# Designing a minibinder against terpredoxin

The target was terpredoxin from Pseudomonas sp.

Target sequence: PRVVFIDEQSGEYAVDAQDGQSLMEVATQNGVPGIVAECGGSCVCATCRIEIEDAWVEIVGEANPDENDLLQSTGEPMTAGTRLSCQVFIDPSMDGLIVRVPLPA

Starting binder: SYYDRMKRNFGPHLRIVEKIFKNAPGGLEKAIRFFERALKRQDAYFRRQEREVKDDPEERRRAIRAHREMQRQLKREIRRLKREQ

Structure prediction before any mutation:
């Protein structure tokens, strides 16, 4: 599937992803800046935070309970699209997925 | 490198999460279960990475070292929390 990362500081990155990769893995392997991913997807940090574009939120689905607990614990504002990119795994329904990389806090 | 930064910063993140969850209702048990799931997630991540770094020996060594160190830290934390129960 093709994924477009939009980073407000550095622009758009259109990259090819494989089914079963996480968005974090796709981003880091393709040099997309702004996703720090300091815990390697173990979900013990929020450094891989992203915003799923509104049109894609229903297709991507909801955060799991651990992800929600961690995101809420940061105290930062959340939208329906706020996810940890390490917990979003690519499947064929996500071809054309648009992901926003938020500005650093 | 990316794996070296992961290894350096992992411990501080574990301490932050522990503090948050231990101080909530059900906290000690919740923290233990959270870290047990984190251990599984981390293992799955590094299994996927073996395919991605197989052709770069230096990066592969760094990934293996990071994996082992992060596993050690998570297991140590889980054991410590269980002793507090």
């Amino acid at each position: 599937p093709r994924v477009v990362f939009i980073d407000e500081q550095s622009g758009e990155y259109a990259v090819d992803a494989q089914d079963g990769q996480s968005l974090m893995e796709v981003a880091t392997q393709n040099g997309v800046p702004g996703i720090v991913a300091e815990c390697g997807g173990s979900c013990v940090c929020a450094t891989c935070r992203i915003e799923i574009e509104d049109a894609w939120v229903e297709i991507v689905g909801e955060a799991n309970p651990d992800e929600n607990d961690l995101l809420q614990s940061t105290g930062e504002p959340m939208t329906a699209g706020t996810r940890l990119s390490c917990q979003v795994f690519i499947d064929p329904s996500m071809d054309g997925l648009i992901v926003r990389v938020p500005l650093p806090a | 490198s990316y794996y070296d930064r992961m290894k350096r910063n992992f411990g501080p993140h574990l301490r932050i999460v522990e503090k948050i969850f231990k101080n909530a209702p059900g906290g000690l048990e919740k923290a233990i279960r959270f870290f047990e799931r984190a251990l599984k997630r981390q293992d799955a991540y590094f299994r996927r990475q073996e395919r991605e770094v197989k052709d770069d020996p230096e990066e592969r060594r760094r990934a293996i070292r990071a994996h082992r160190e992060m596993q050690r830290q998570l297991k140590r934390e889980i054991r410590r929390l269980k002793r507090e129960q």

Every structure and binding outcome described here was predicted by computer, and none was measured in a laboratory.

1. The first candidate combined A38S and Q49K in the binder's second helix. A38 had rested against target S42, while Q49 only grazed target E25 and Q29. It ranked worse than the starting design, which remained the baseline. S38 added a hydrogen bond to the target's S42 backbone, but binder R41 lost its own, and K49 found no steady partner. Serine may have competed with R41, though either swap could have been responsible.

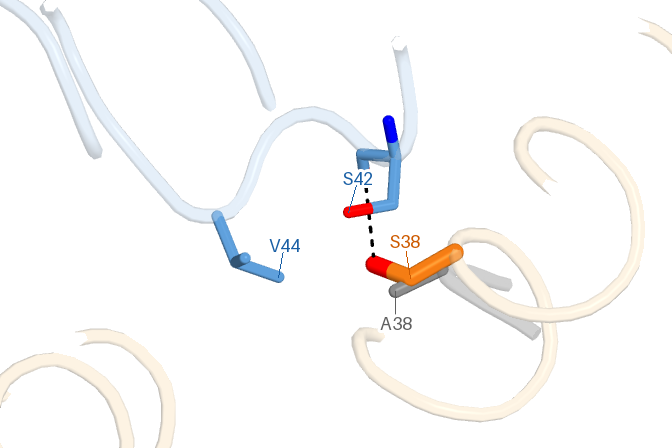
A38S beside target S42 and V44, with the old side chain gray, the new one orange and target residues blue. These views use one predicted model apiece and draw its polar contacts as dashes; the description keeps to bonds found in a majority of the models.

2. Next, A38S, facing target S42, was paired with R48K, which replaced a second-helix arginine salt-bridged to target E25. This candidate ranked far worse. It could not be placed reliably on the target, so contacts offered no explanation, but conserving charge had not been enough to make the pair harmless.

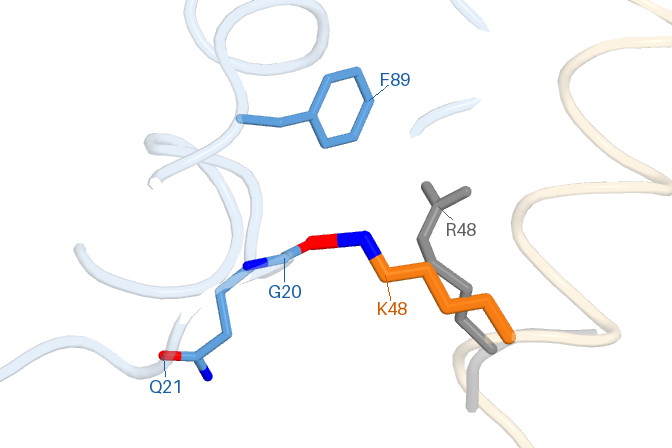
R48K with target G20, Q21 and F89, the old binder superimposed on the new pose.

3. R37N shortened a second-helix residue that had lain against target D66 and formed a salt bridge with it. The ranking hardly moved, and the baseline stayed. N37 hydrogen-bonded to the same aspartate, suggesting that a neutral donor could stand in for the charge.

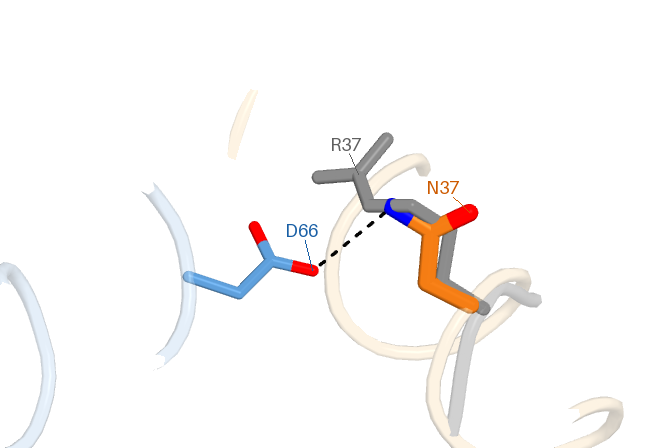
R37N next to target D66.

4. In the binder's N-terminal loop, M6L replaced a methionine that touched target E38. The candidate ranked about level and was not kept. Leucine reached target E38, C39 and G40, while binder M70 lost contact with C39, so the gains and losses may have cancelled.

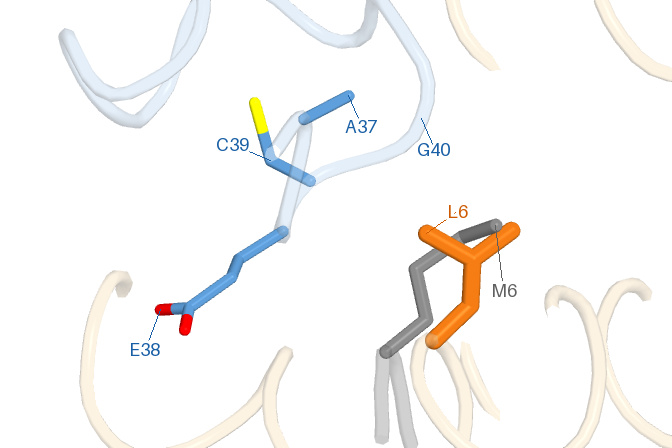
M6L among target A37, E38, C39 and G40.

5. L14Y enlarged a first-helix residue resting on target V44, and Y45F removed the hydroxyl from a second-helix ring lying against target M24, E25 and G40. By the score, the pair was far inferior. No dependable binding arrangement emerged. Crowding at V44 was one possible cause, but it could not be separated from the loss of the hydroxyl.

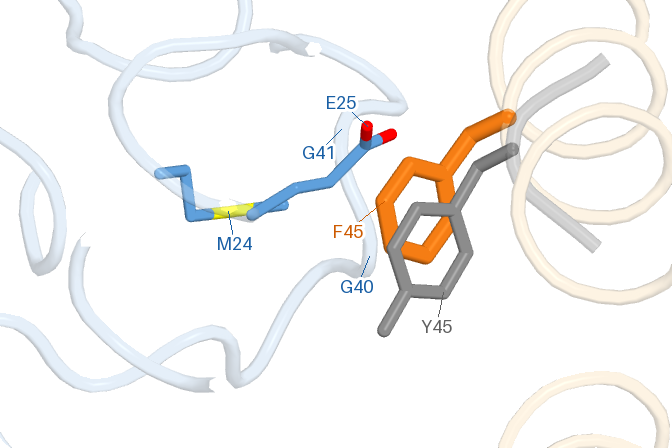
Y45F near target M24, E25, G40 and G41.

6. K7G removed a loop side chain with no steady target contact, while E52R reversed the charge of a second-helix residue touching target Q29. This candidate ranked far better and became the baseline. G7 formed a backbone-to-backbone hydrogen bond with target E38, and R52 still touched Q29. Nearby, binder R5 gained a hydrogen bond to the target's I35 backbone, and binder N9 gained one to E38. Glycine permits backbone angles that other residues resist, which may have let the loop settle against the target, although this candidate alone could not apportion the credit.

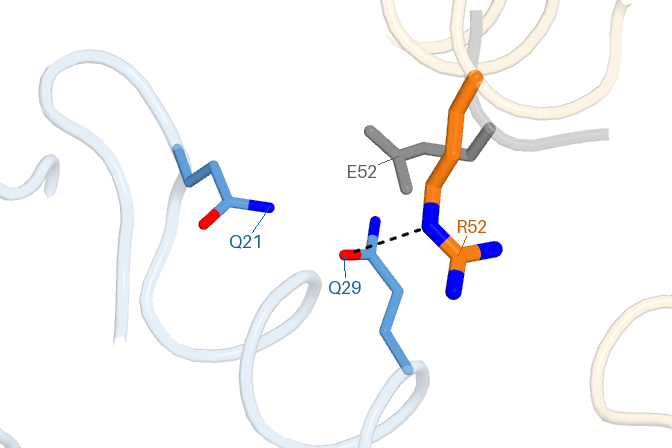
E52R alongside target Q21 and Q29.

7. R8K exchanged one positive residue for another at a loop position that only brushed target E38. With the ranking essentially unchanged, arginine stayed. Lysine's contact was just as faint, which probably explained the indifference.

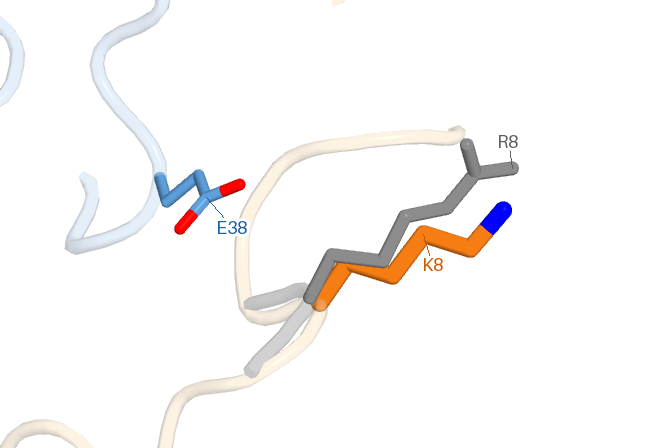
R8K beside target E38.

8. F21R replaced a first-helix ring leaning on target D69, and Q49N shortened a side chain that by now hydrogen-bonded to target E25 and Q29. The result ranked far worse than the baseline. Yet R21 formed salt bridges with target D66 and D69, and N49 kept both partners. The cost may have come in the binder's loop, where Y2 and R5 lost their hydrogen bonds to the target backbone.

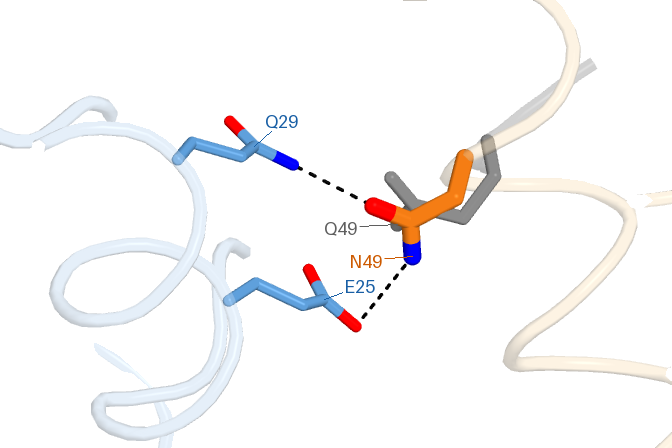
Q49N facing target E25 and Q29.

9. A63L enlarged a third-helix residue that had no lasting contact with the target. It ranked better and was carried forward. Leucine made no steady contact either, but binder R41, R48 and Q49 gained packing against target D66, F89 and E25, respectively. The benefit was presumably indirect, perhaps from a change in how the helices sat together.

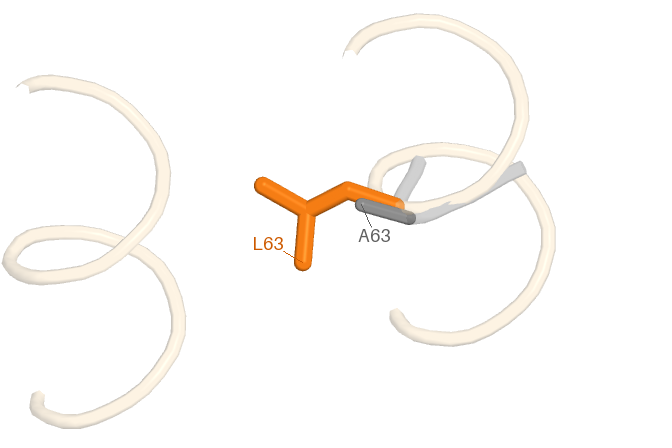
A63L, with no target residue near enough to show.

10. Y2W and G7M both added bulk to the loop. Y2 had touched target T28 and A37 and hydrogen-bonded to the A37 backbone, while G7 held the backbone bond to target E38. The candidate proved far inferior by the score. W2 kept the packing and moved its hydrogen bond to target V36, but M7 had no steady contact. Losing the glycine's bond was a plausible cause, though tryptophan may have contributed.

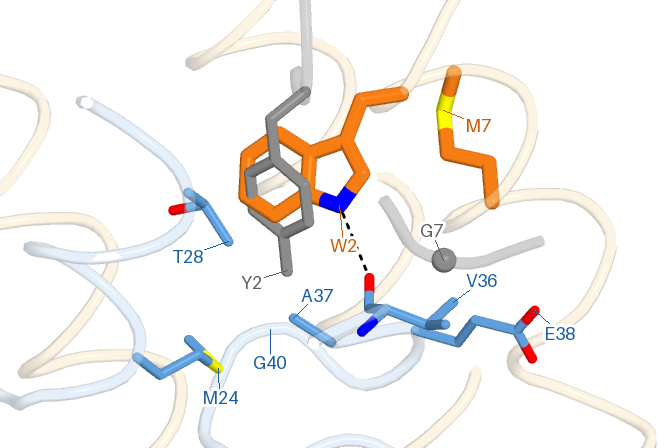
Y2W and G7M with target M24, T28, V36, A37, E38 and G40.

11. P12E in the first helix and K40E in the second replaced residues without steady target partners. Together they ranked slightly better, and both joined the baseline. Neither glutamate engaged the target, so the contacts left this small gain unexplained.

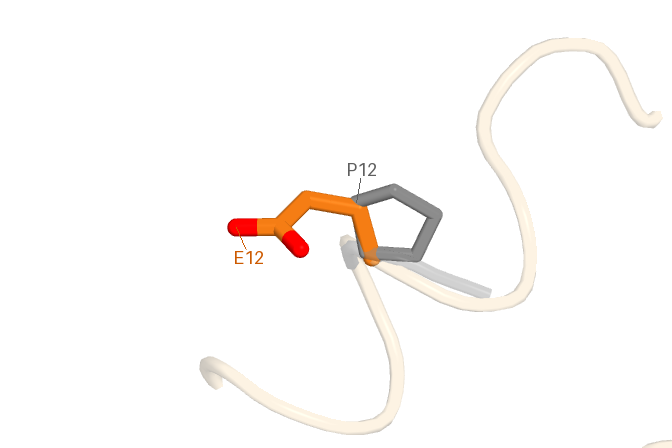
P12E, with no target residue within drawing range.

12. R8K returned alongside K30N in the second helix. R8 now rested against target E38, and K30 formed a salt bridge with target D69. The pair ranked about the same and was set aside. K8 kept its contact while N30 lost hold of the target, suggesting that this salt bridge mattered little.

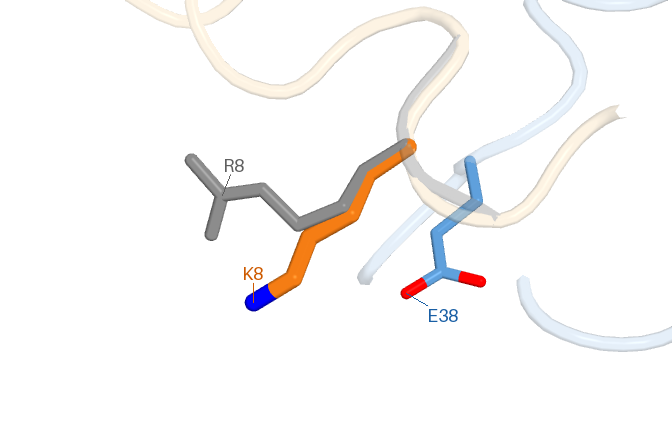
R8K and the neighboring target residue E38.

13. R52E restored the original glutamate where arginine had touched and hydrogen-bonded to target Q29. The score was much the same, and R52 stayed. E52 only skimmed target Q18 and Q29. Because undoing E52R made so little difference, K7G was probably the main source of the sixth candidate's gain.

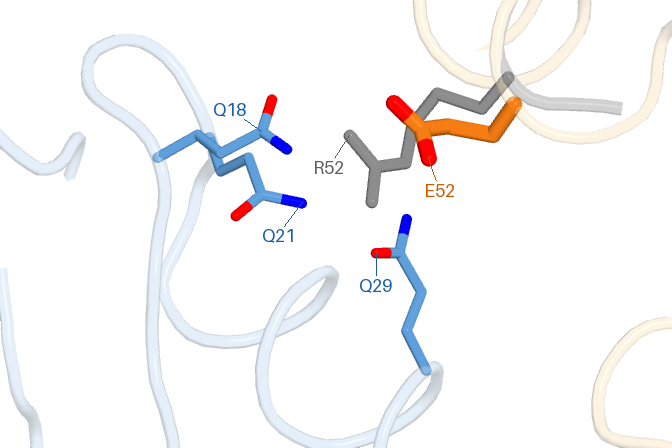
R52E near target Q18, Q21 and Q29.

14. Y2Q and F35M each removed an aromatic ring: loop residue Y2 had lain against target T28 and A37, and second-helix F35 against target V44. This candidate ranked far worse. Q2 hydrogen-bonded to T28 but gave up the packing and the A37 backbone bond, and M35 made no steady contact. Binder R5 and N9 also lost hydrogen bonds. A loosened loop, thinner cover over V44, or both could have explained the drop.

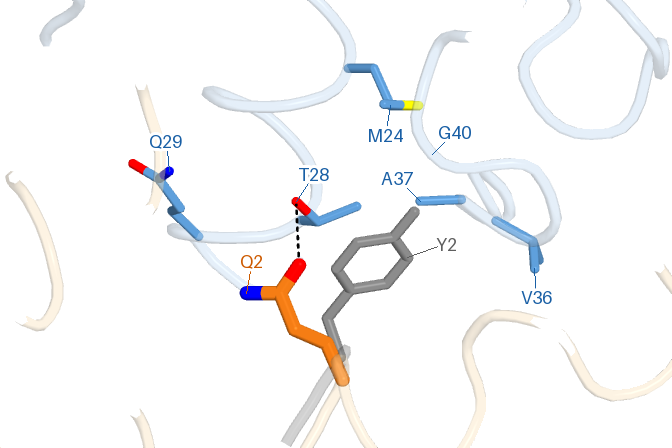
Y2Q with target M24, T28, Q29, V36, A37 and G40.

The best design was the eleventh candidate, carrying K7G, P12E, K40E, E52R and A63L. It ranked far better than the start, and its interface was predicted with confidence.

Final binder: SYYDRMGRNFGEHLRIVEKIFKNAPGGLEKAIRFFERALERQDAYFRRQERRVKDDPEERRRLIRAHREMQRQLKREIRRLKREQ

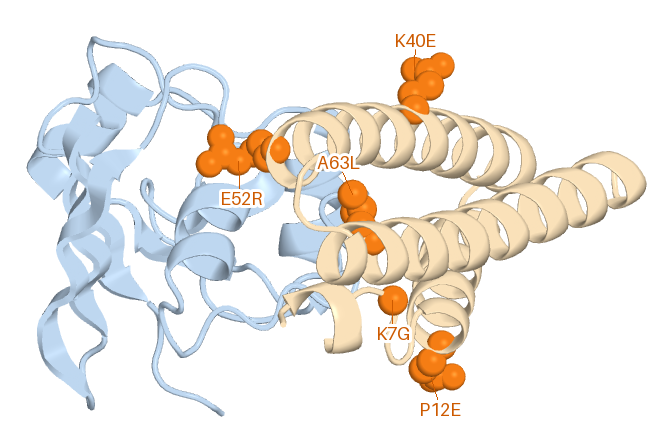
The final complex, with the target pale blue, the binder pale orange and side chains that differ from the start as orange spheres.

Against this target, the predictions favor a binder loop that hydrogen-bonds along the target backbone from I35 to E38, with tyrosine at binder position 2, glycine at 7, and support from R5 and N9. In the modelled complex, the binder's hydrophobic F10, L14, V17, F34 and F35 surrounded target V44, small A38 sat against target S42, and aromatic Y45 covered target M24 and E25. Binder R41 and R48 supplied positive charges for target D66 and E25. These roles rest on contacts or paired swaps, so no single one was established as essential.

Away from the interface, the predictions favor leucine at binder position 63, while positions 6, 8, 30, 37 and 52 tolerated the swaps tried. They argue against combinations that add bulk at 2 and 7, strip the rings from 2 and 35, or alter 14 and 45 together, and against both pairings with serine at 38. New salt bridges are also a poor bet for predicted binding when they come at the expense of the loop's hold on the target backbone.